# Nanobody variants against a Hymenobacter luciferase domain-containing protein

The target was a luciferase domain-containing protein from Hymenobacter, possibly a single domain of it.

Target sequence: MKLAAKGPLQPPPVLSGPGQQTAEIIQSWPAIIAATHWDFYHRTRVDGADFYVGEAELGHIHLNGEVHLAATPALGLPLLKQHLASPLPYGQGPGDWVSFMIRTAADADHATWLFRLNYDRLRGTAVDVLIERLRAVSGKS

The binding site combined histidine-rich strands with neighboring loops that carried aromatic and charged side chains. The binder was a 115-residue nanobody whose starting design could not be placed reliably on the target.

Starting sequence: QLQLVESGGGLVQAGGSMRLSCAASRNLNYYVPGWHRQAPGKQRELVAKIEWGGASYADSVKGRFTISRDNTKNTVYLQMNSLKVEDTAVYYCAAVNPNTYEDYWGQGTQVTVSS

Computed backbone of the complex, before any changes:
Amino acid sequence: MKLAAKGPLQPPPVLSGPGQQTAEIIQSWPAIIAATHWDFYHRTRVDGADFYVGEAELGHIHLNGEVHLAATPALGLPLLKQHLASPLPYGQGPGDWVSFMIRTAADADHATWLFRLNYDRLRGTAVDVLIERLRAVSGKS
Amino acid sequence: QLQLVESGGGLVQAGGSMRLSCAASRNLNYYVPGWHRQAPGKQRELVAKIEWGGASYADSVKGRFTISRDNTKNTVYLQMNSLKVEDTAVYYCAAVNPNTYEDYWGQGTQVTVSS
């Protein structure tokens, strides 16, 4: 996916809620590109922050705190089965994208953890290693 | 490749009604369908869309137009009531993945409202 496909590349906005903490932490990670997330039908209207590793989308945080994570089914389906993220019907099928709503500081911590999982996947960590991290957090280990 | 084909346009008198259809070549479960229009000399504008949370409309058509979908027929509709001369435009069906912004557009159908 090319970075400019969603609209002009501009610095991300400052988010007004706890999601800003997550956005700042993500931007401290190597190779992250952060940009404005535009509304998909009004592509000059700000709707949040996008995050990329190279040209691959990591996910985005909307102005209202809703996270969409580009997990792929290999990571996304286990996240859904363990109730660590919520379904998002868009994409190539179940688990391709997952969602999570940031309302509190504790939610922001969980969202950061979700982004880190997907960041590590995009940086080359094997999915089965990531799945073991899910099981440890869910208390099923 | 998703293909969209509009039908149902034509000439209608002011105050009349018209229903546009958009046939998709595959299911639209992974897209936000919408109707747009472009009047002569104007920019194309969003008229209506359907997200999981429901339908939304441009202010100029609220209460007169209704967007709907039939997933069993892979079809999206725009019911247009109380038509005005100002509604004269080419109407385009669109479908957009709201996460990747991959989009598909029909070729358009002309709607002409005469007084």

All structures, and every judgment of whether binding rose, fell or held, were computed rather than measured. Numbering is sequential along each chain and follows no antibody scheme. All mutations were in the binder, each mutant being made from the running best.

## p.Tyr31Trp/p.Ala95Val

This mutant enlarged Tyr31 in CDR1 and Ala95 in CDR3, neither of which had assignable contacts. Benchmarked against the starting design, it ranked lower for predicted binding. Its placement was also uncertain, leaving no structural explanation, and the starting design was retained.

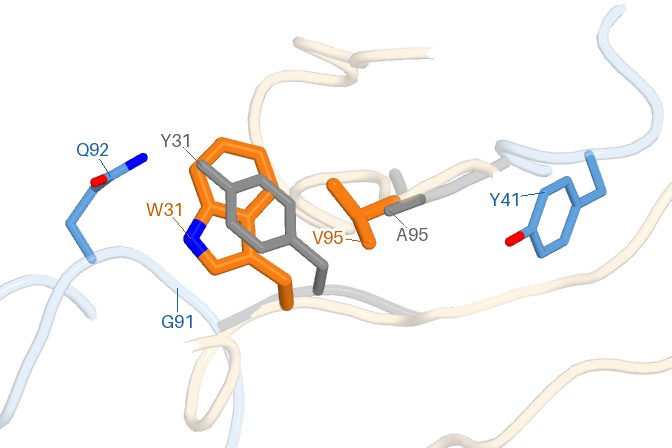
Close-up of p.Tyr31Trp/p.Ala95Val, with old side chains gray, new ones orange, and target Tyr41, Gly91 and Gln92 blue. These views use one predicted model apiece and draw its polar contacts as dashes; a bond that most other predictions lack is treated as absent in the text.

## p.Tyr101Phe

The mutation removed the hydroxyl from CDR3 Tyr101, whose contacts were unknown. The variant's predicted affinity rose far above the running best, and it was carried forward. A defined complex emerged, with binder Phe101 nestled among target Lys6, His37, Trp38, Asp39, Phe40 and Arg43. This pocket may prefer a plain ring because burying a hydroxyl means stripping water from it.

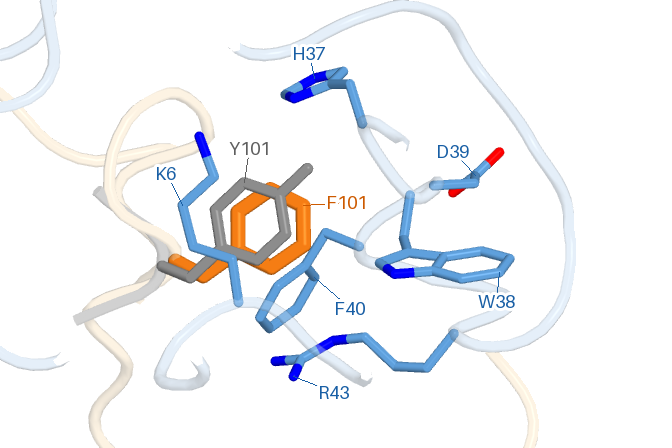
The p.Tyr101Phe mutation with target Lys6, His37, Trp38, Asp39, Phe40 and Arg43.

## p.Glu51Asp

CDR2 Glu51, which grazed target Tyr90, was shortened by one methylene. The variant's modelled binding fell far short of the running best, and it was dropped. The binder no longer adopted a reliable orientation. Charge was conserved, so side-chain reach may have mattered in this background, although the faint original contact did not explain so large a loss.

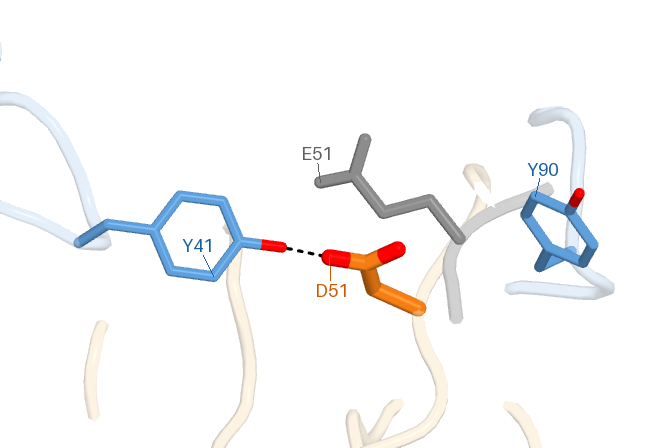
The p.Glu51Asp mutation with target Tyr41 and Tyr90.

## p.Val32Gly/p.Thr100Ile

CDR1 Val32 rested against target Tyr90, while CDR3 Thr100 only brushed target Lys6 and Trp97. Built from the running best, the double mutant was predicted to be much the weaker binder and was set aside. It had no settled placement. Glycine may have removed useful packing and loosened CDR1, but its effect could not be separated from the isoleucine's.

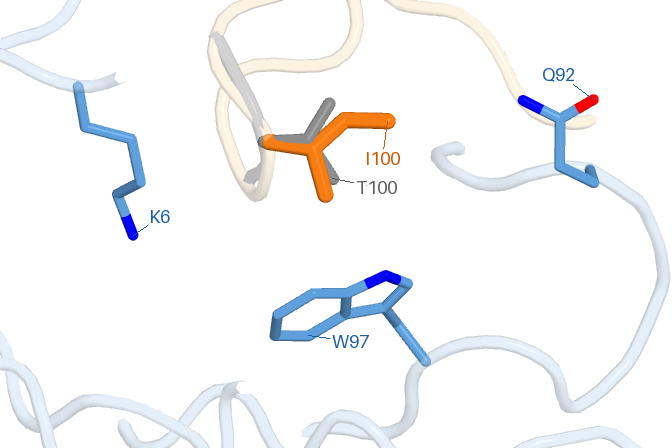
The p.Thr100Ile mutation with target Lys6, Gln92 and Trp97.

## p.Lys49Tyr/p.Asn99Trp

CDR2 Lys49 lay against target Tyr41. CDR3 Asn99 hydrogen-bonded to target His60 and His68, contacted target Trp97 and made a backbone hydrogen bond to target Lys6. For these two aromatic replacements, the computed binding verdict was strongly unfavorable, and neither was kept. No dependable complex was obtained. Tryptophan was plausibly too bulky to reproduce the histidine bonds, though the new tyrosine may also have contributed.

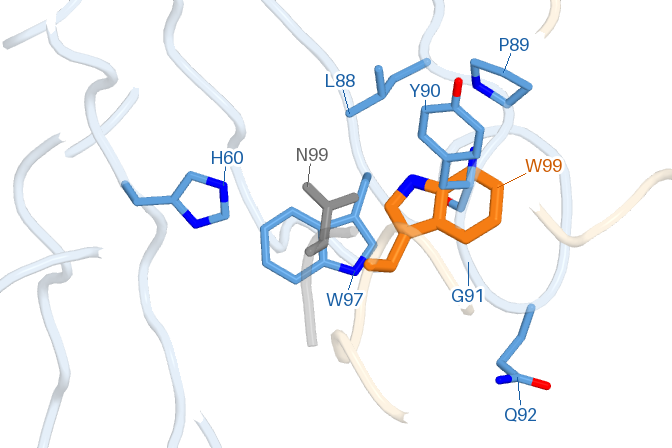
The p.Asn99Trp mutation laid onto the earlier design's pose, with target residues including His60, Tyr90 and Trp97.

## p.Pro98Arg/p.Asn99Phe

This CDR3 mutant replaced Pro98, which leaned on target Tyr90, and the histidine-bonding Asn99. Relative to the running best, predicted binding deteriorated sharply, and the pair was discarded. New contacts could not be assigned. Phenylalanine has no side-chain hydrogen-bonding group, and arginine trades proline's rigidity for a long, charged chain, so either could have unsettled the loop.

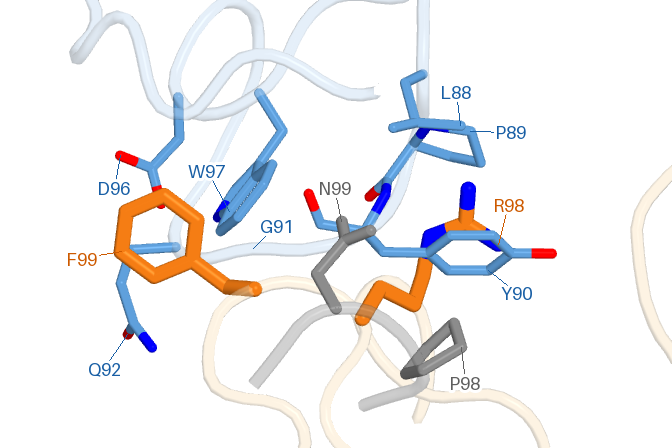
The p.Pro98Arg/p.Asn99Phe mutant laid onto the earlier design's pose, with target residues including Tyr90, Asp96 and Trp97.

## p.Val96Ile/p.Thr100Glu

In CDR3, Val96 contacted target Phe40, and Thr100 lightly touched target Lys6 and Trp97. Benchmarked against the running best, the mutant ranked far lower for predicted binding and was not retained. Its position on the target was unresolved. Extra bulk at binder position 96 or a new negative charge at 100 might have been responsible.

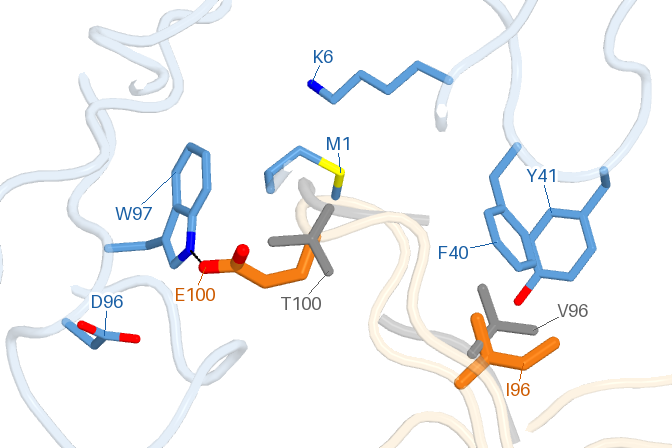
The p.Val96Ile/p.Thr100Glu mutant with target Met1, Lys6, Phe40, Tyr41, Asp96 and Trp97.

## p.Glu51Gln/p.Val96Ala

Binder Glu51, at the edge of target Tyr90, lost its charge, and binder Val96, against target Phe40, lost two methyl groups. Expected affinity sank far below the running best, which stayed in place. The mutant could not be positioned reliably. Alanine may have been too small to cover the target ring, while the glutamine's share remained unknown.

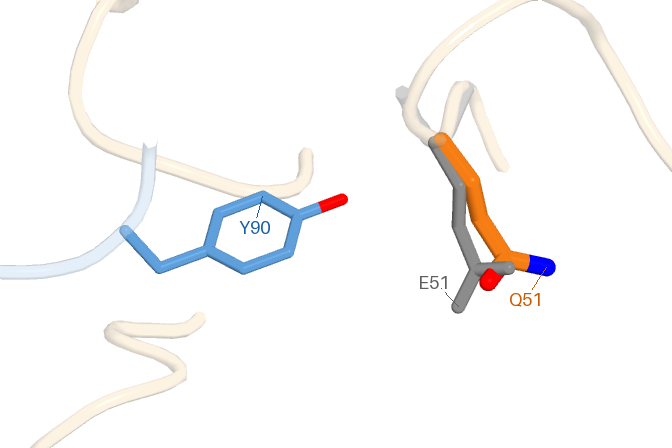
The p.Glu51Gln mutation laid onto the earlier design's pose, with target Tyr90.

## p.Asn29Ile/p.Val96Ile

Isoleucine replaced both CDR1 Asn29, which skimmed target Pro89, and CDR3 Val96, beside target Phe40. In predicted binding, the variant underperformed the running best and was dropped. Binder Ile29 still only skimmed target Pro89, and binder Ile96 reached target Tyr41 as well as Phe40, but binder Tyr30 lost contact with target Gly91. A shift in CDR1 may have outweighed the added packing.

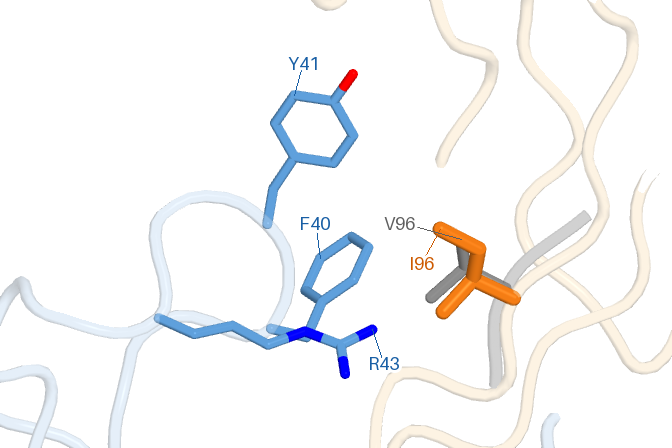
The p.Val96Ile mutation with target Phe40, Tyr41 and Arg43.

## p.Tyr30Val/p.Gly53Asp

CDR1 Tyr30 lay across target Gly91 and Gly93, whereas CDR2 Gly53 had no consistent target contact. The variant built with both mutations was predicted to be much the stronger binder and became the running best.

Binder Val30 sat against target Tyr90 and Gly91, and binder Lys49 gained contact with target Phe40. Binder Asp53 found no steady partner. The compact valine may have let the nanobody seat more closely, though an indirect contribution from the aspartate could not be excluded.

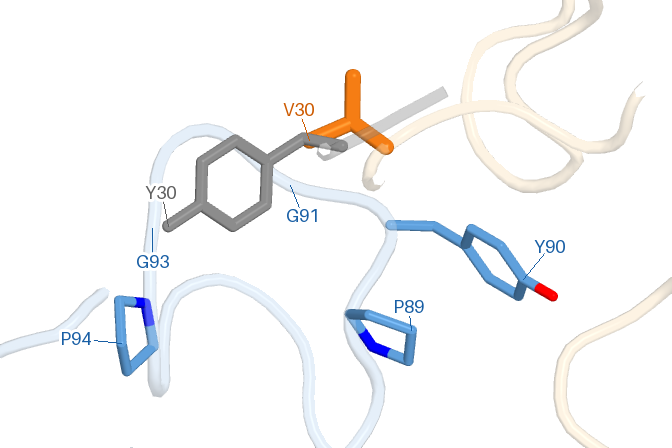
The p.Tyr30Val mutation with target Pro89, Tyr90, Gly91, Gly93 and Pro94.

## p.Val32Ile/p.Asn99Val

Binder Val32 now touched target Phe40 and Tyr90 and made a backbone hydrogen bond to target Tyr41. Binder Asn99 bonded to the target Tyr90 backbone in addition to its earlier partners. For this pair, the computed binding verdict was unfavorable, and the running best stood.

Binder Ile32 preserved valine's contacts, but binder Val99 kept only its packing with target Trp97. Hydrogen bonds from binder Trp52 and Asn97 to target Tyr90 also disappeared, as did binder Phe101's contact with target Asp39. Losing the polar network around binder position 99 was the likelier cause, although it was not tested alone.

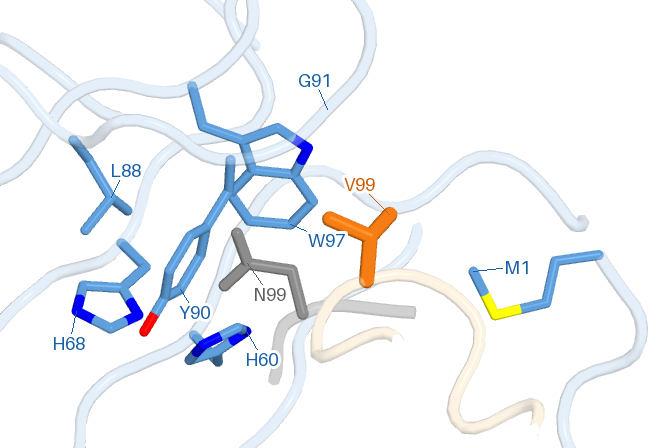
The p.Asn99Val mutation with target residues including His60, His68, Tyr90 and Trp97.

## p.Val30Tyr/p.Asp103Asn

Binder Val30, against target Tyr90 and Gly91, returned to tyrosine, and CDR3 Asp103, salt-bridged to target Arg43, became a neutral amide. Relative to the running best, modelled binding deteriorated greatly, and neither mutation was kept.

Binder Tyr30 lay on target Gly91, Gly93 and Pro94, while binder Asn103 touched target Phe40 and formed no salt bridge. Binder Val32 and Gly34 lost their backbone hydrogen bonds to target Tyr41, and Val32 also left target Phe40. The larger ring, the missing charge or both may have shifted the binder on this loop.

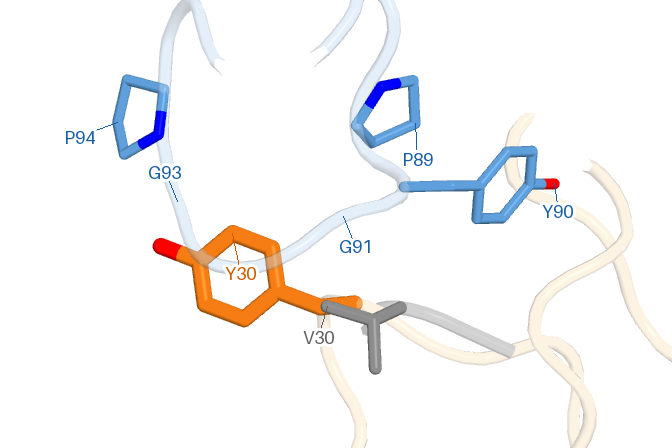
The p.Val30Tyr mutation with target Pro89, Tyr90, Gly91, Gly93 and Pro94.

## p.Tyr31Thr/p.Pro98Ala

Binder Tyr31 made marginal contact with target Tyr90, and binder Pro98 fitted against target Phe40 and Tyr90. Benchmarked against the running best, the mutant ranked far lower for predicted binding and was discarded. Both new residues kept the same partners, but binder Lys49 lost target Phe40 and binder Trp52 lost its backbone hydrogen bond to target Tyr90. The original rings may have helped support neighboring loops.

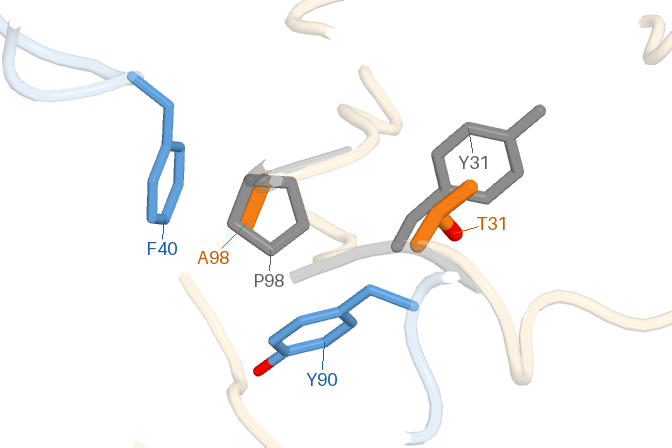
The p.Tyr31Thr/p.Pro98Ala mutant with target Phe40 and Tyr90.

## p.Val30Lys/p.Val96Asp

Charged residues replaced binder Val30, against target Tyr90 and Gly91, and binder Val96, against target Phe40 and Tyr41. Predicted affinity sank far below the running best, and the mutant was dropped. No trustworthy binding geometry remained. Both valines had met uncharged surfaces, where burying a charge was probably costly.

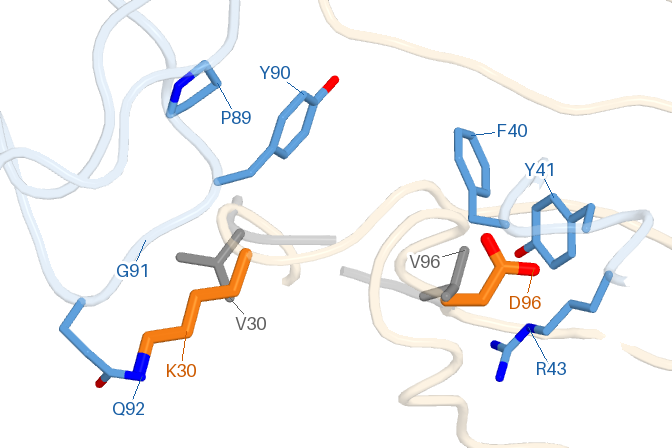
The p.Val30Lys/p.Val96Asp mutant laid onto the earlier design's pose, with target residues including Phe40, Tyr41, Tyr90 and Gly91.

## p.Asn99Glu

Glutamate replaced binder Asn99, whose hydrogen-bond partners were target Lys6, His60, His68 and Tyr90. The variant's computed binding roughly paralleled the running best, so asparagine stayed. Binder Glu99 kept the bonds to target Lys6 and both histidines and still packed against target His68 and Trp97, but lost the bond to the target Tyr90 backbone. This suggested that a polar group able to engage the histidines mattered more than its exact identity.

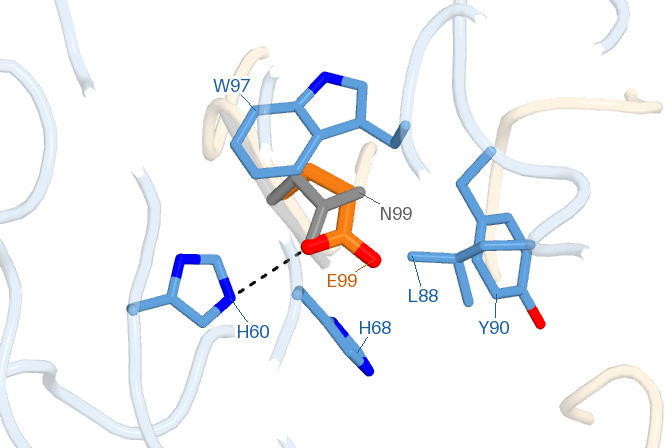
The p.Asn99Glu mutation with target His60, His68, Leu88, Tyr90 and Trp97.

## p.Trp52Val/p.Phe101Tyr

CDR2 Trp52 covered target Pro89 and Tyr90, with a backbone hydrogen bond to the latter, and binder Phe101 filled the pocket around target His37 and Trp38. Built from the running best, this variant was predicted to be the weaker binder and was set aside.

Binder Val52 kept both interactions with target Tyr90 but lost Pro89. Binder Tyr101 stayed in the pocket and added hydrogen bonds to target His37 and the Trp38 backbone. Those bonds apparently did not repay the cost of burying the hydroxyl, losing the indole, or both.

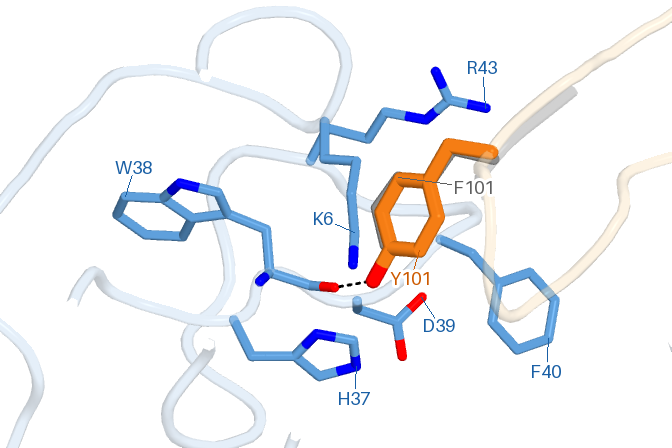
The p.Phe101Tyr mutation with target Lys6, His37, Trp38, Asp39, Phe40 and Arg43.

## p.Tyr31Phe/p.Glu51Asp

Binder Tyr31 grazed target Tyr90, and binder Glu51 by now rested on target Phe40. For this pair, the predicted binding verdict was favorable, and the mutant became the running best.

Binder Phe31 and Asp51 only brushed target Tyr90, with Asp51 also skimming target Phe40. Binder Trp52, however, gained packing against target Phe40, His62 and His68, while binder Asn97 lost its bond to the target Tyr90 backbone. The trimmed side chains may have let the tryptophan settle more fully. Because p.Glu51Asp alone had fared far worse earlier, its effect seemed to depend on binder Phe31, the intervening p.Tyr30Val/p.Gly53Asp, or both.

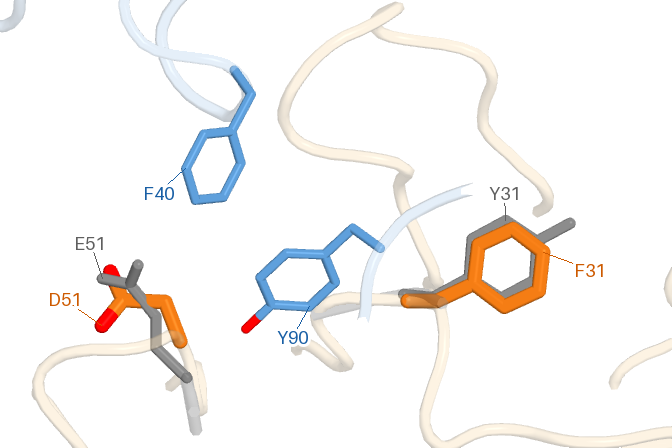
The p.Tyr31Phe/p.Glu51Asp mutant with target Phe40 and Tyr90.

## p.Tyr30Val/p.Tyr31Phe/p.Glu51Asp/p.Gly53Asp/p.Phe101 combined design

The best design overall carried p.Tyr30Val/p.Tyr31Phe/p.Glu51Asp/p.Gly53Asp/p.Tyr101Phe. It ranked far above the start for predicted binding, and its interface was modelled with confidence.

Final sequence: QLQLVESGGGLVQAGGSMRLSCAASRNLNVFVPGWHRQAPGKQRELVAKIDWDGASYADSVKGRFTISRDNTKNTVYLQMNSLKVEDTAVYYCAAVNPNTFEDYWGQGTQVTVSS

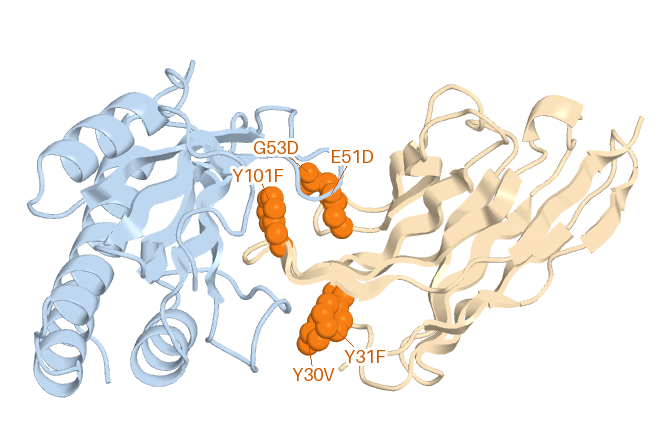
The whole final complex, with the target pale blue, the binder pale orange and side chains that differ from the start as orange spheres.

## What the target wants from a binder

The predictions favored hydrophobic cover for target Phe40, Tyr41 and Tyr90, supplied by compact binder Val32, Val96 and Pro98 and the broad ring of binder Trp52. Target Tyr41 was further held by binder Lys49, framework His36 and Leu46, and backbone hydrogen bonds from binder Val32, Gly34 and Ala94.

In CDR3, the best-isolated preference was phenylalanine over tyrosine at 101. The predictions also favored asparagine or glutamate at 99 to bond with target His60 and His68, and, on less direct evidence, aspartate at 103 opposite target Arg43. Binder Val30 with Asp53, and Phe31 with Asp51, were supported only as pairs.

Judging from double mutants, the changes to avoid in the binder were nonpolar residues at 99, charges at 30 and 96, and smaller side chains at 32, 52, 96 or 98. Added contacts did not guarantee better predicted binding, and a mutation disfavored in one background could be accommodated in another.